# Tuning a minibinder against a Nup37-like nucleoporin

The starting design was a 75-residue minibinder that laid a strand and a helix against a Nup37-like nucleoporin from Pleocyemata, or possibly one domain of that protein. All structures and binding effects described here came from a prediction model, not from laboratory tests.

Target sequence: MTSPRVCGRVPHRHRLRFLLTSPGMVVCFHPQDPDLLLVAEKKGVLRVYSVTSGCSTLFLRCPGPLLCADWSIPDPALIVAAGAKGLTVWNVASLQPHSEAVEVGGVERILALKVCRSTPGLVATQAAPHTVRVTHLHSNKIPIAVHLKVIGGMSWHQNLPYLAVGSDRKILLWKIDNV

Starting binder sequence: GKKLFDAFEVQMDDDVSRETRQKVENYLLEKVDEMKNTEEIRKVLEEARKKFGVKKLTITFLDSSGKKVKIEVSS

The binder's first strand paired with a target strand, through backbone hydrogen bonds from Phe8 to target Phe59 and from Val10 to target Thr57. Its first helix ran alongside, with Gln22 and Asn26 bonding to the target loop around Leu19, Leu29 resting against target Val45 and Phe59, and Asp33 forming a salt bridge with target Arg61.

Each mutant was made from the best design so far, called the reference, and compared with it.

## The pairing strand

Glu9Thr was predicted to improve binding greatly. In the binder's first strand, Glu9 had lain against target Thr57, Leu58 and Leu95, whereas threonine met only Leu58. The pose shifted, and other contacts disappeared, including the backbone bond from binder Val10 to target Thr57. Threonine favors strand geometry and may suit these uncharged neighbors better than glutamate, but the contacts alone did not explain the gain. This mutant became the reference.

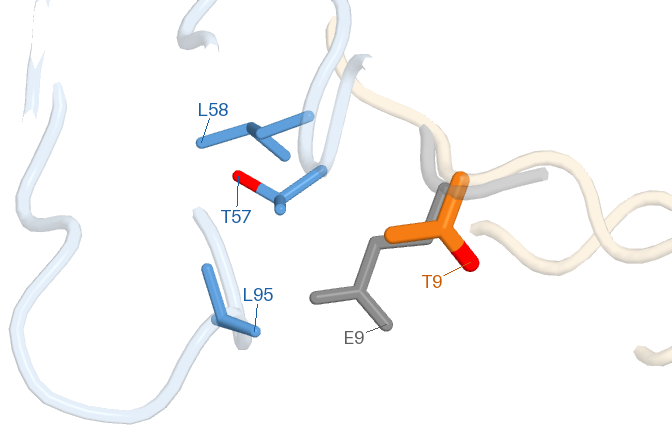
Glu9Thr beside target Thr57, Leu58 and Leu95, with the old side chain in gray, the new one in orange and target residues in blue. Here and below, any dashes link polar atoms that lie close in one sampled model; the text counts only contacts that most of the models share.

## The face of the helix

Leu29Val, in the binder's helix, ranked about level with the reference. Valine preserved leucine's contacts with target Val45 and Phe59, and added a contact with Thr21 and a backbone hydrogen bond to Lys43, while binder Gln22 lost its bond to target Leu19. A smaller hydrophobic side chain was apparently adequate here, but Leu29 stayed.

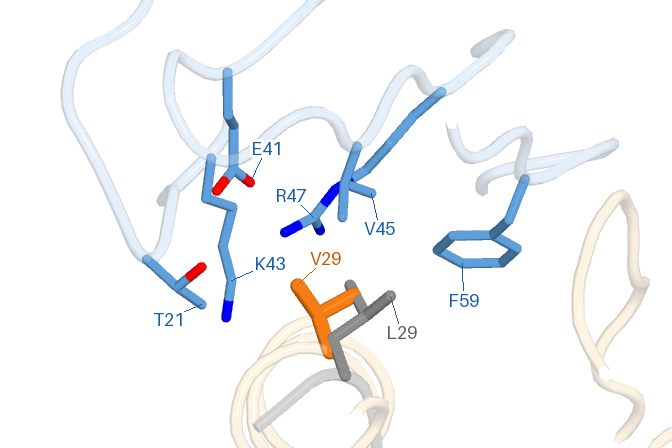
Leu29Val among target Thr21, Lys43, Val45 and Phe59.

Val32Leu, further along the helix, scored below the reference. Both side chains leaned against target Arg61, so the extra carbon found no new partner, and the contacts gave no clear reason for the decline. The mutant was set aside.

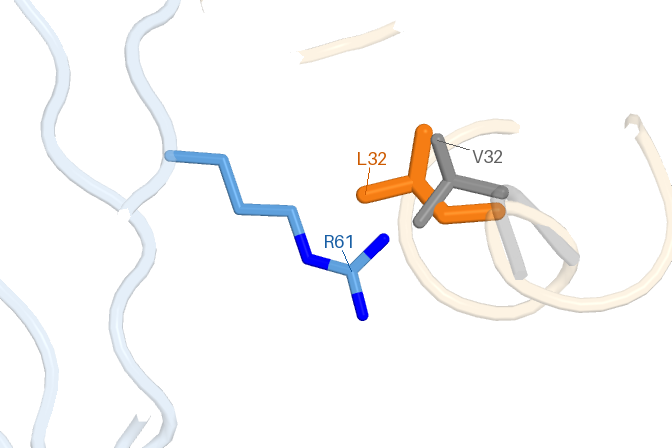
Val32Leu next to target Arg61.

With Asn26Glu, the modelled interface deteriorated sharply. From the middle of the helix, asparagine had hydrogen-bonded to the backbone of target Leu19 and to Arg47, and had nestled against Thr21. Glutamate only grazed Thr21, and binder Gln22 also lost its bond to Leu19. A negative charge near an arginine might look attractive, but glutamate is longer and cannot donate a hydrogen bond, which probably made it a poor fit. Asn26 was retained.

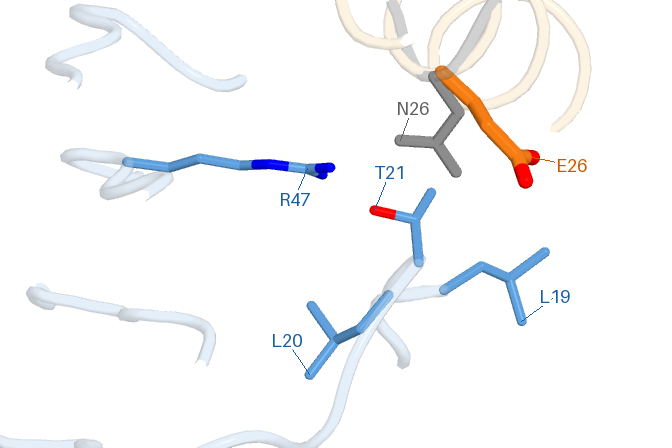
Asn26Glu with target Leu19, Leu20, Thr21 and Arg47.

Gln22Leu, one helical turn earlier, was less likely to bind, by the model. Leucine kept the contact with target Phe18 but could not reproduce glutamine's hydrogen bonds to the backbone of Arg17 and Leu19. This suggested that the loop's exposed backbone prefers a polar partner. The reference was unchanged.

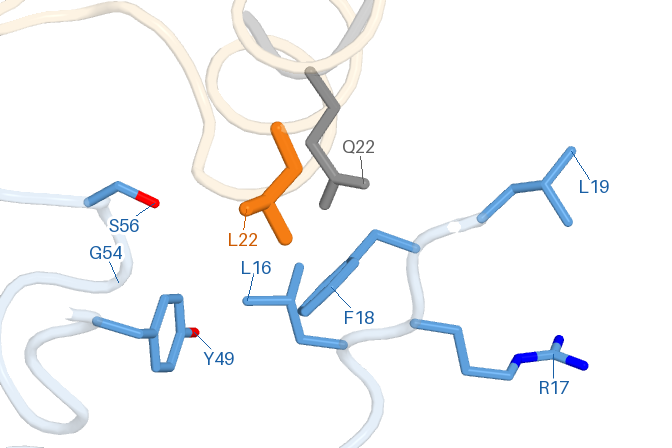
Gln22Leu beside target Arg17, Phe18 and Leu19.

## Around target Phe59

Val10Thr ranked far worse. Valine, in the binder's first strand, had sat against the ring of target Phe59, which threonine scarcely reached. The two side chains are nearly the same shape, so the likely cause was the exchange of a methyl group for a hydroxyl in a nonpolar spot. The substitution was dropped.

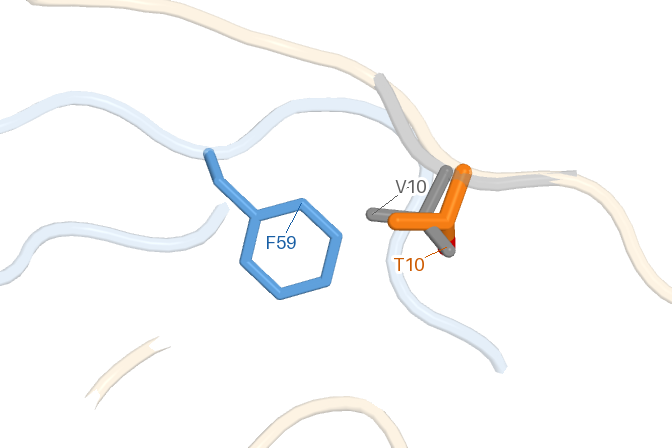
Val10Thr beside target Phe59.

Val10Ile was predicted to improve binding. Isoleucine maintained the contact with target Phe59, and elsewhere binder Lys2 came to touch target Glu100. Isoleucine shares valine's strand-friendly branching and adds a carbon, so it may have covered the ring more fully. The mutant became the reference, carrying Thr9 and Ile10.

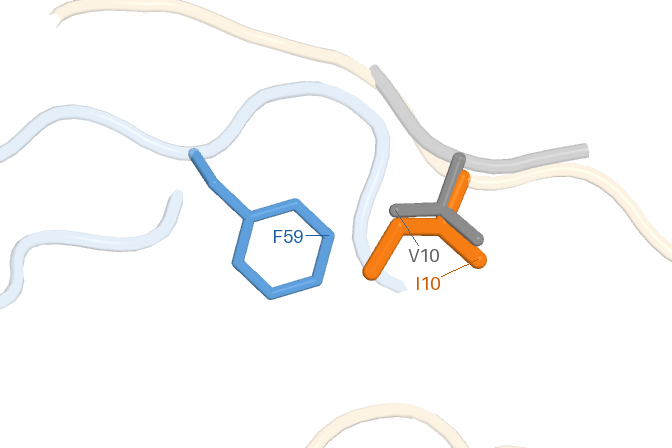
Val10Ile beside target Phe59.

Leu29Thr scored far below this reference. Leucine now spanned target Thr21, Val45 and Phe59 from the helix, while threonine reached only Phe59. A new hydrogen bond from binder Glu30 to target Thr21 did not compensate. Since the similarly sized valine had been tolerated, polarity was a likelier problem than size. Leu29 remained.

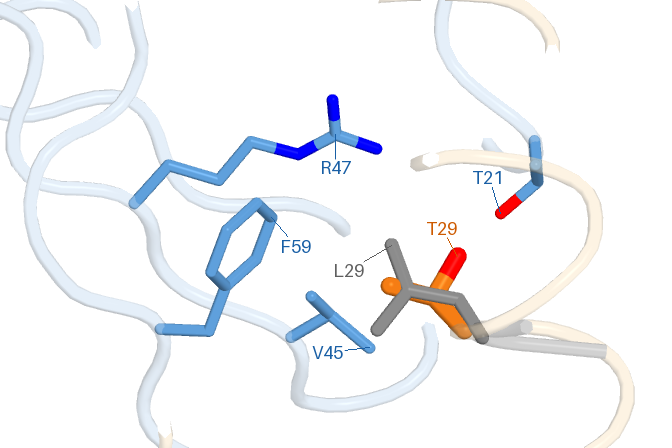
Leu29Thr among target Thr21, Val45, Arg47 and Phe59.

Glu25Lys, also in the helix, was predicted to impair binding. Glutamate had hydrogen-bonded to target Ser56 and lain along Phe59. Lysine still met Phe59 and bonded to the Ser56 backbone, and binder Thr9 and Ile10 even gained contacts with target Thr57. Placing a positive charge near target Arg47 may have outweighed these additions. Glu25 was kept.

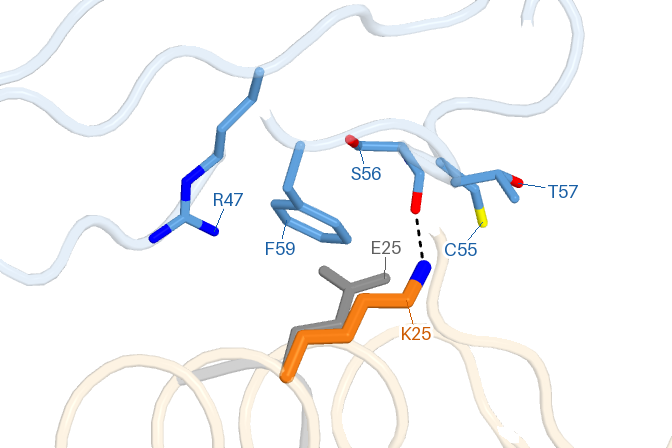
Glu25Lys with target Arg47, Ser56, Thr57 and Phe59.

## The second strand and the helix

Phe61Ser, in the binder's second strand, made no appreciable difference to the ranking. Both phenylalanine and serine only brushed target Pro97, so the ring seemed to contribute little to the interface. Contacts from binder Lys2 to target Glu100 and from binder Gln22 to target Phe18 lapsed without evident cost. The reference stood.

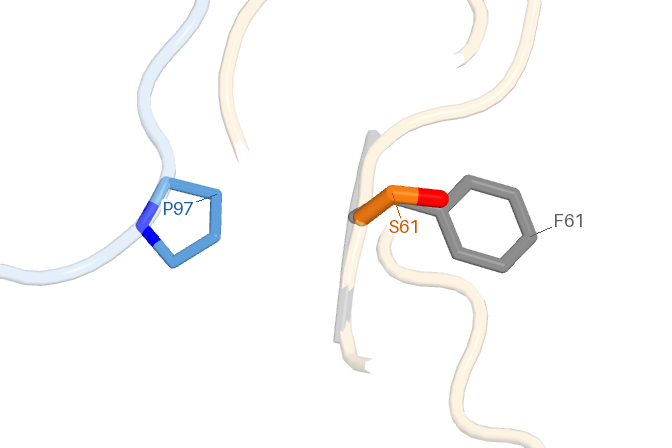
Binder substitution Phe61Ser near target Pro97.

The modelled interface deteriorated greatly with Glu25Thr, back in the helix. Threonine stayed against target Phe59 but lost the hydrogen bond to Ser56, and binder Gln22 slipped away from target Phe18. As with lysine, the first strand gained contacts with target Thr57 to no avail. Both substitutions removed the negative charge, and threonine is also short and less suited to a helix, which may explain its larger penalty. Glu25 again stayed.

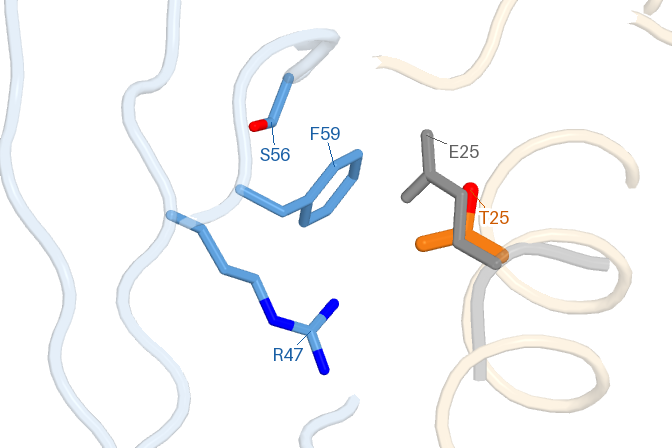
Glu25Thr with target Arg47, Ser56 and Phe59.

The double helix substitution Gln22Glu with Val32Leu ranked better than the reference. Glu22 kept glutamine's contact with target Phe18 and its bond to the Leu19 backbone, and also settled against Leu19. The bond to the target's Arg17 backbone was now made by binder Arg18 instead. Leu32 leaned on target Arg61, as valine had.

Unlike leucine at position 22, glutamate could still hydrogen-bond to the loop, which may have mattered. However, Gln22Glu was never tried alone, and Val32Leu had scored lower in an earlier reference, so the gain could be assigned only to the pair. Both were carried forward in the new reference.

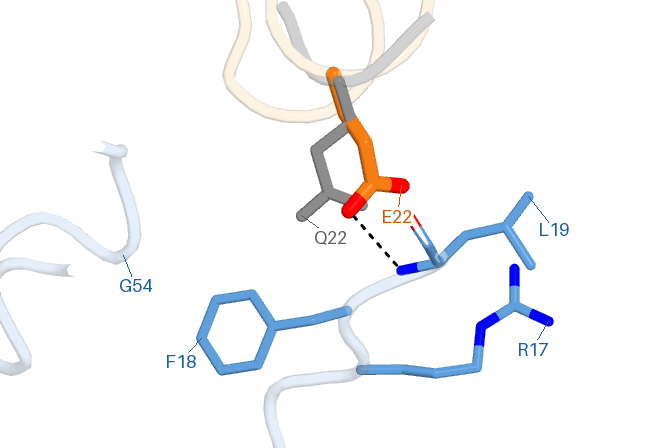
Gln22Glu beside target Arg17, Phe18 and Leu19.

## Near target Arg61 and Pro97

Asp6Trp together with Phe8Tyr was much less likely to bind, by the model. Trp6, in the loop before the binder's first strand, preserved aspartate's backbone bonds to target Arg61 and Trp90 and added a contact with Ala101. Tyr8 paired with and lay against target Phe59, as phenylalanine had. In the helix, though, Leu29 lost target Thr21 and Leu32 lost target Arg61. The added bulk may have nudged the helix, but neither substitution could be blamed individually. Both were discarded.

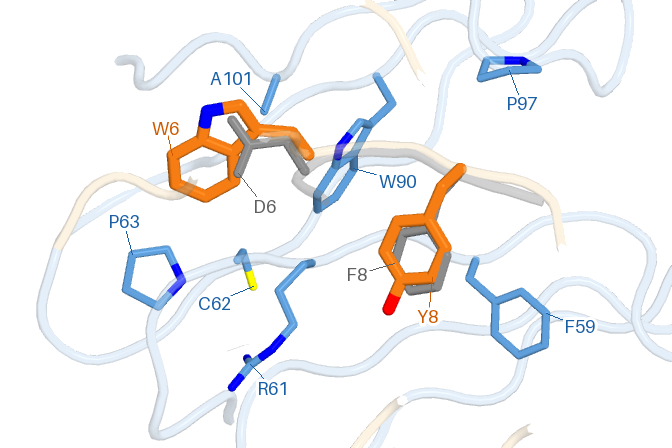
Asp6Trp and Phe8Tyr with target Phe59, Arg61, Trp90 and Ala101.

Phe61Met, in the binder's second strand, scored about the same as the reference. Methionine was as marginal a neighbor of target Pro97 as phenylalanine had been. Binder Thr9 and Thr60 gained contacts with that proline, while Leu29 lost target Thr21. Like the serine mutant, this pointed to a permissive position, and the binder kept Phe61.

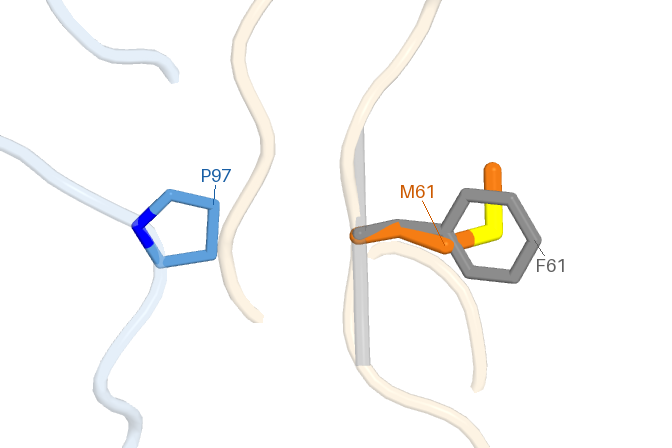
Binder substitution Phe61Met near target Pro97.

Phe8Glu was predicted to impair binding severely. Glutamate retained the first strand's backbone bond and contact with target Phe59, and even formed a salt bridge with target Arg61. Nearby contacts rearranged, with binder Leu29 moving from target Thr21 toward Arg61 and binder Leu32 losing Arg61. The salt bridge was probably poor compensation for removing an aromatic ring from the hydrophobic cluster around target Phe59. Phe8 was retained.

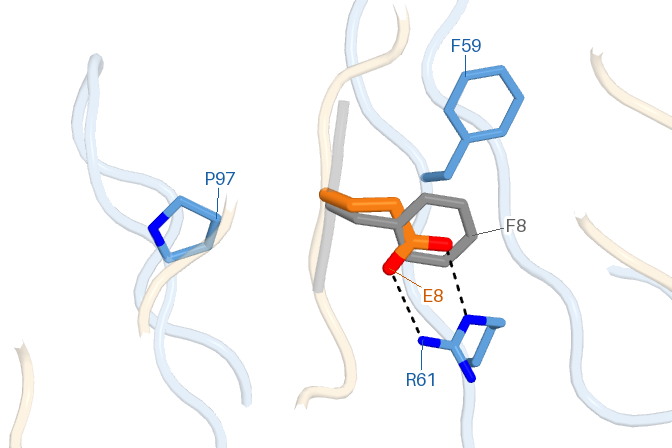
Phe8Glu with target Phe59, Arg61 and Pro97.

## What the target favors

The best design overall combined Glu9Thr, Val10Ile, Gln22Glu and Val32Leu. It ranked far better than the starting design, and its interface was predicted with confidence.

Final binder sequence: GKKLFDAFTIQMDDDVSRETREKVENYLLEKLDEMKNTEEIRKVLEEARKKFGVKKLTITFLDSSGKKVKIEVSS

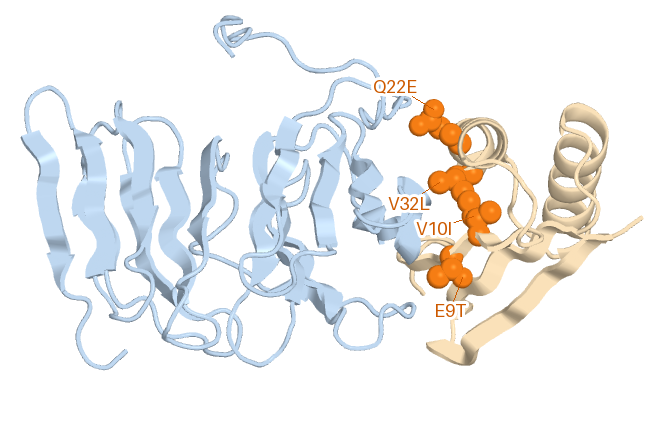
The final complex, with the target in pale blue, the binder in pale orange and side chains that differ from the start as orange spheres.

The predictions favored a hydrophobic cluster around target Phe59, built from binder Phe8, Ile10 and either leucine or valine at position 29. Next to it, position 9 did much better with threonine than with glutamate. Polar replacements within the cluster were strongly disfavored, even when they matched the old shape or added a salt bridge.

Along the helix, the model preferred specific polar side chains: Asn26 for target Leu19 and Arg47, glutamate rather than lysine or threonine at position 25, and a hydrogen-bonding residue at position 22 for the target loop. Glu22 and Leu32 were supported only as a pair. Binder Asp33 held its salt bridge with target Arg61 but was never varied, while binder position 61 tolerated quite different side chains. The predictions argued against lengthening Asn26 to glutamate, against combining Trp6 with Tyr8, and against assuming that an extra contact makes a better design.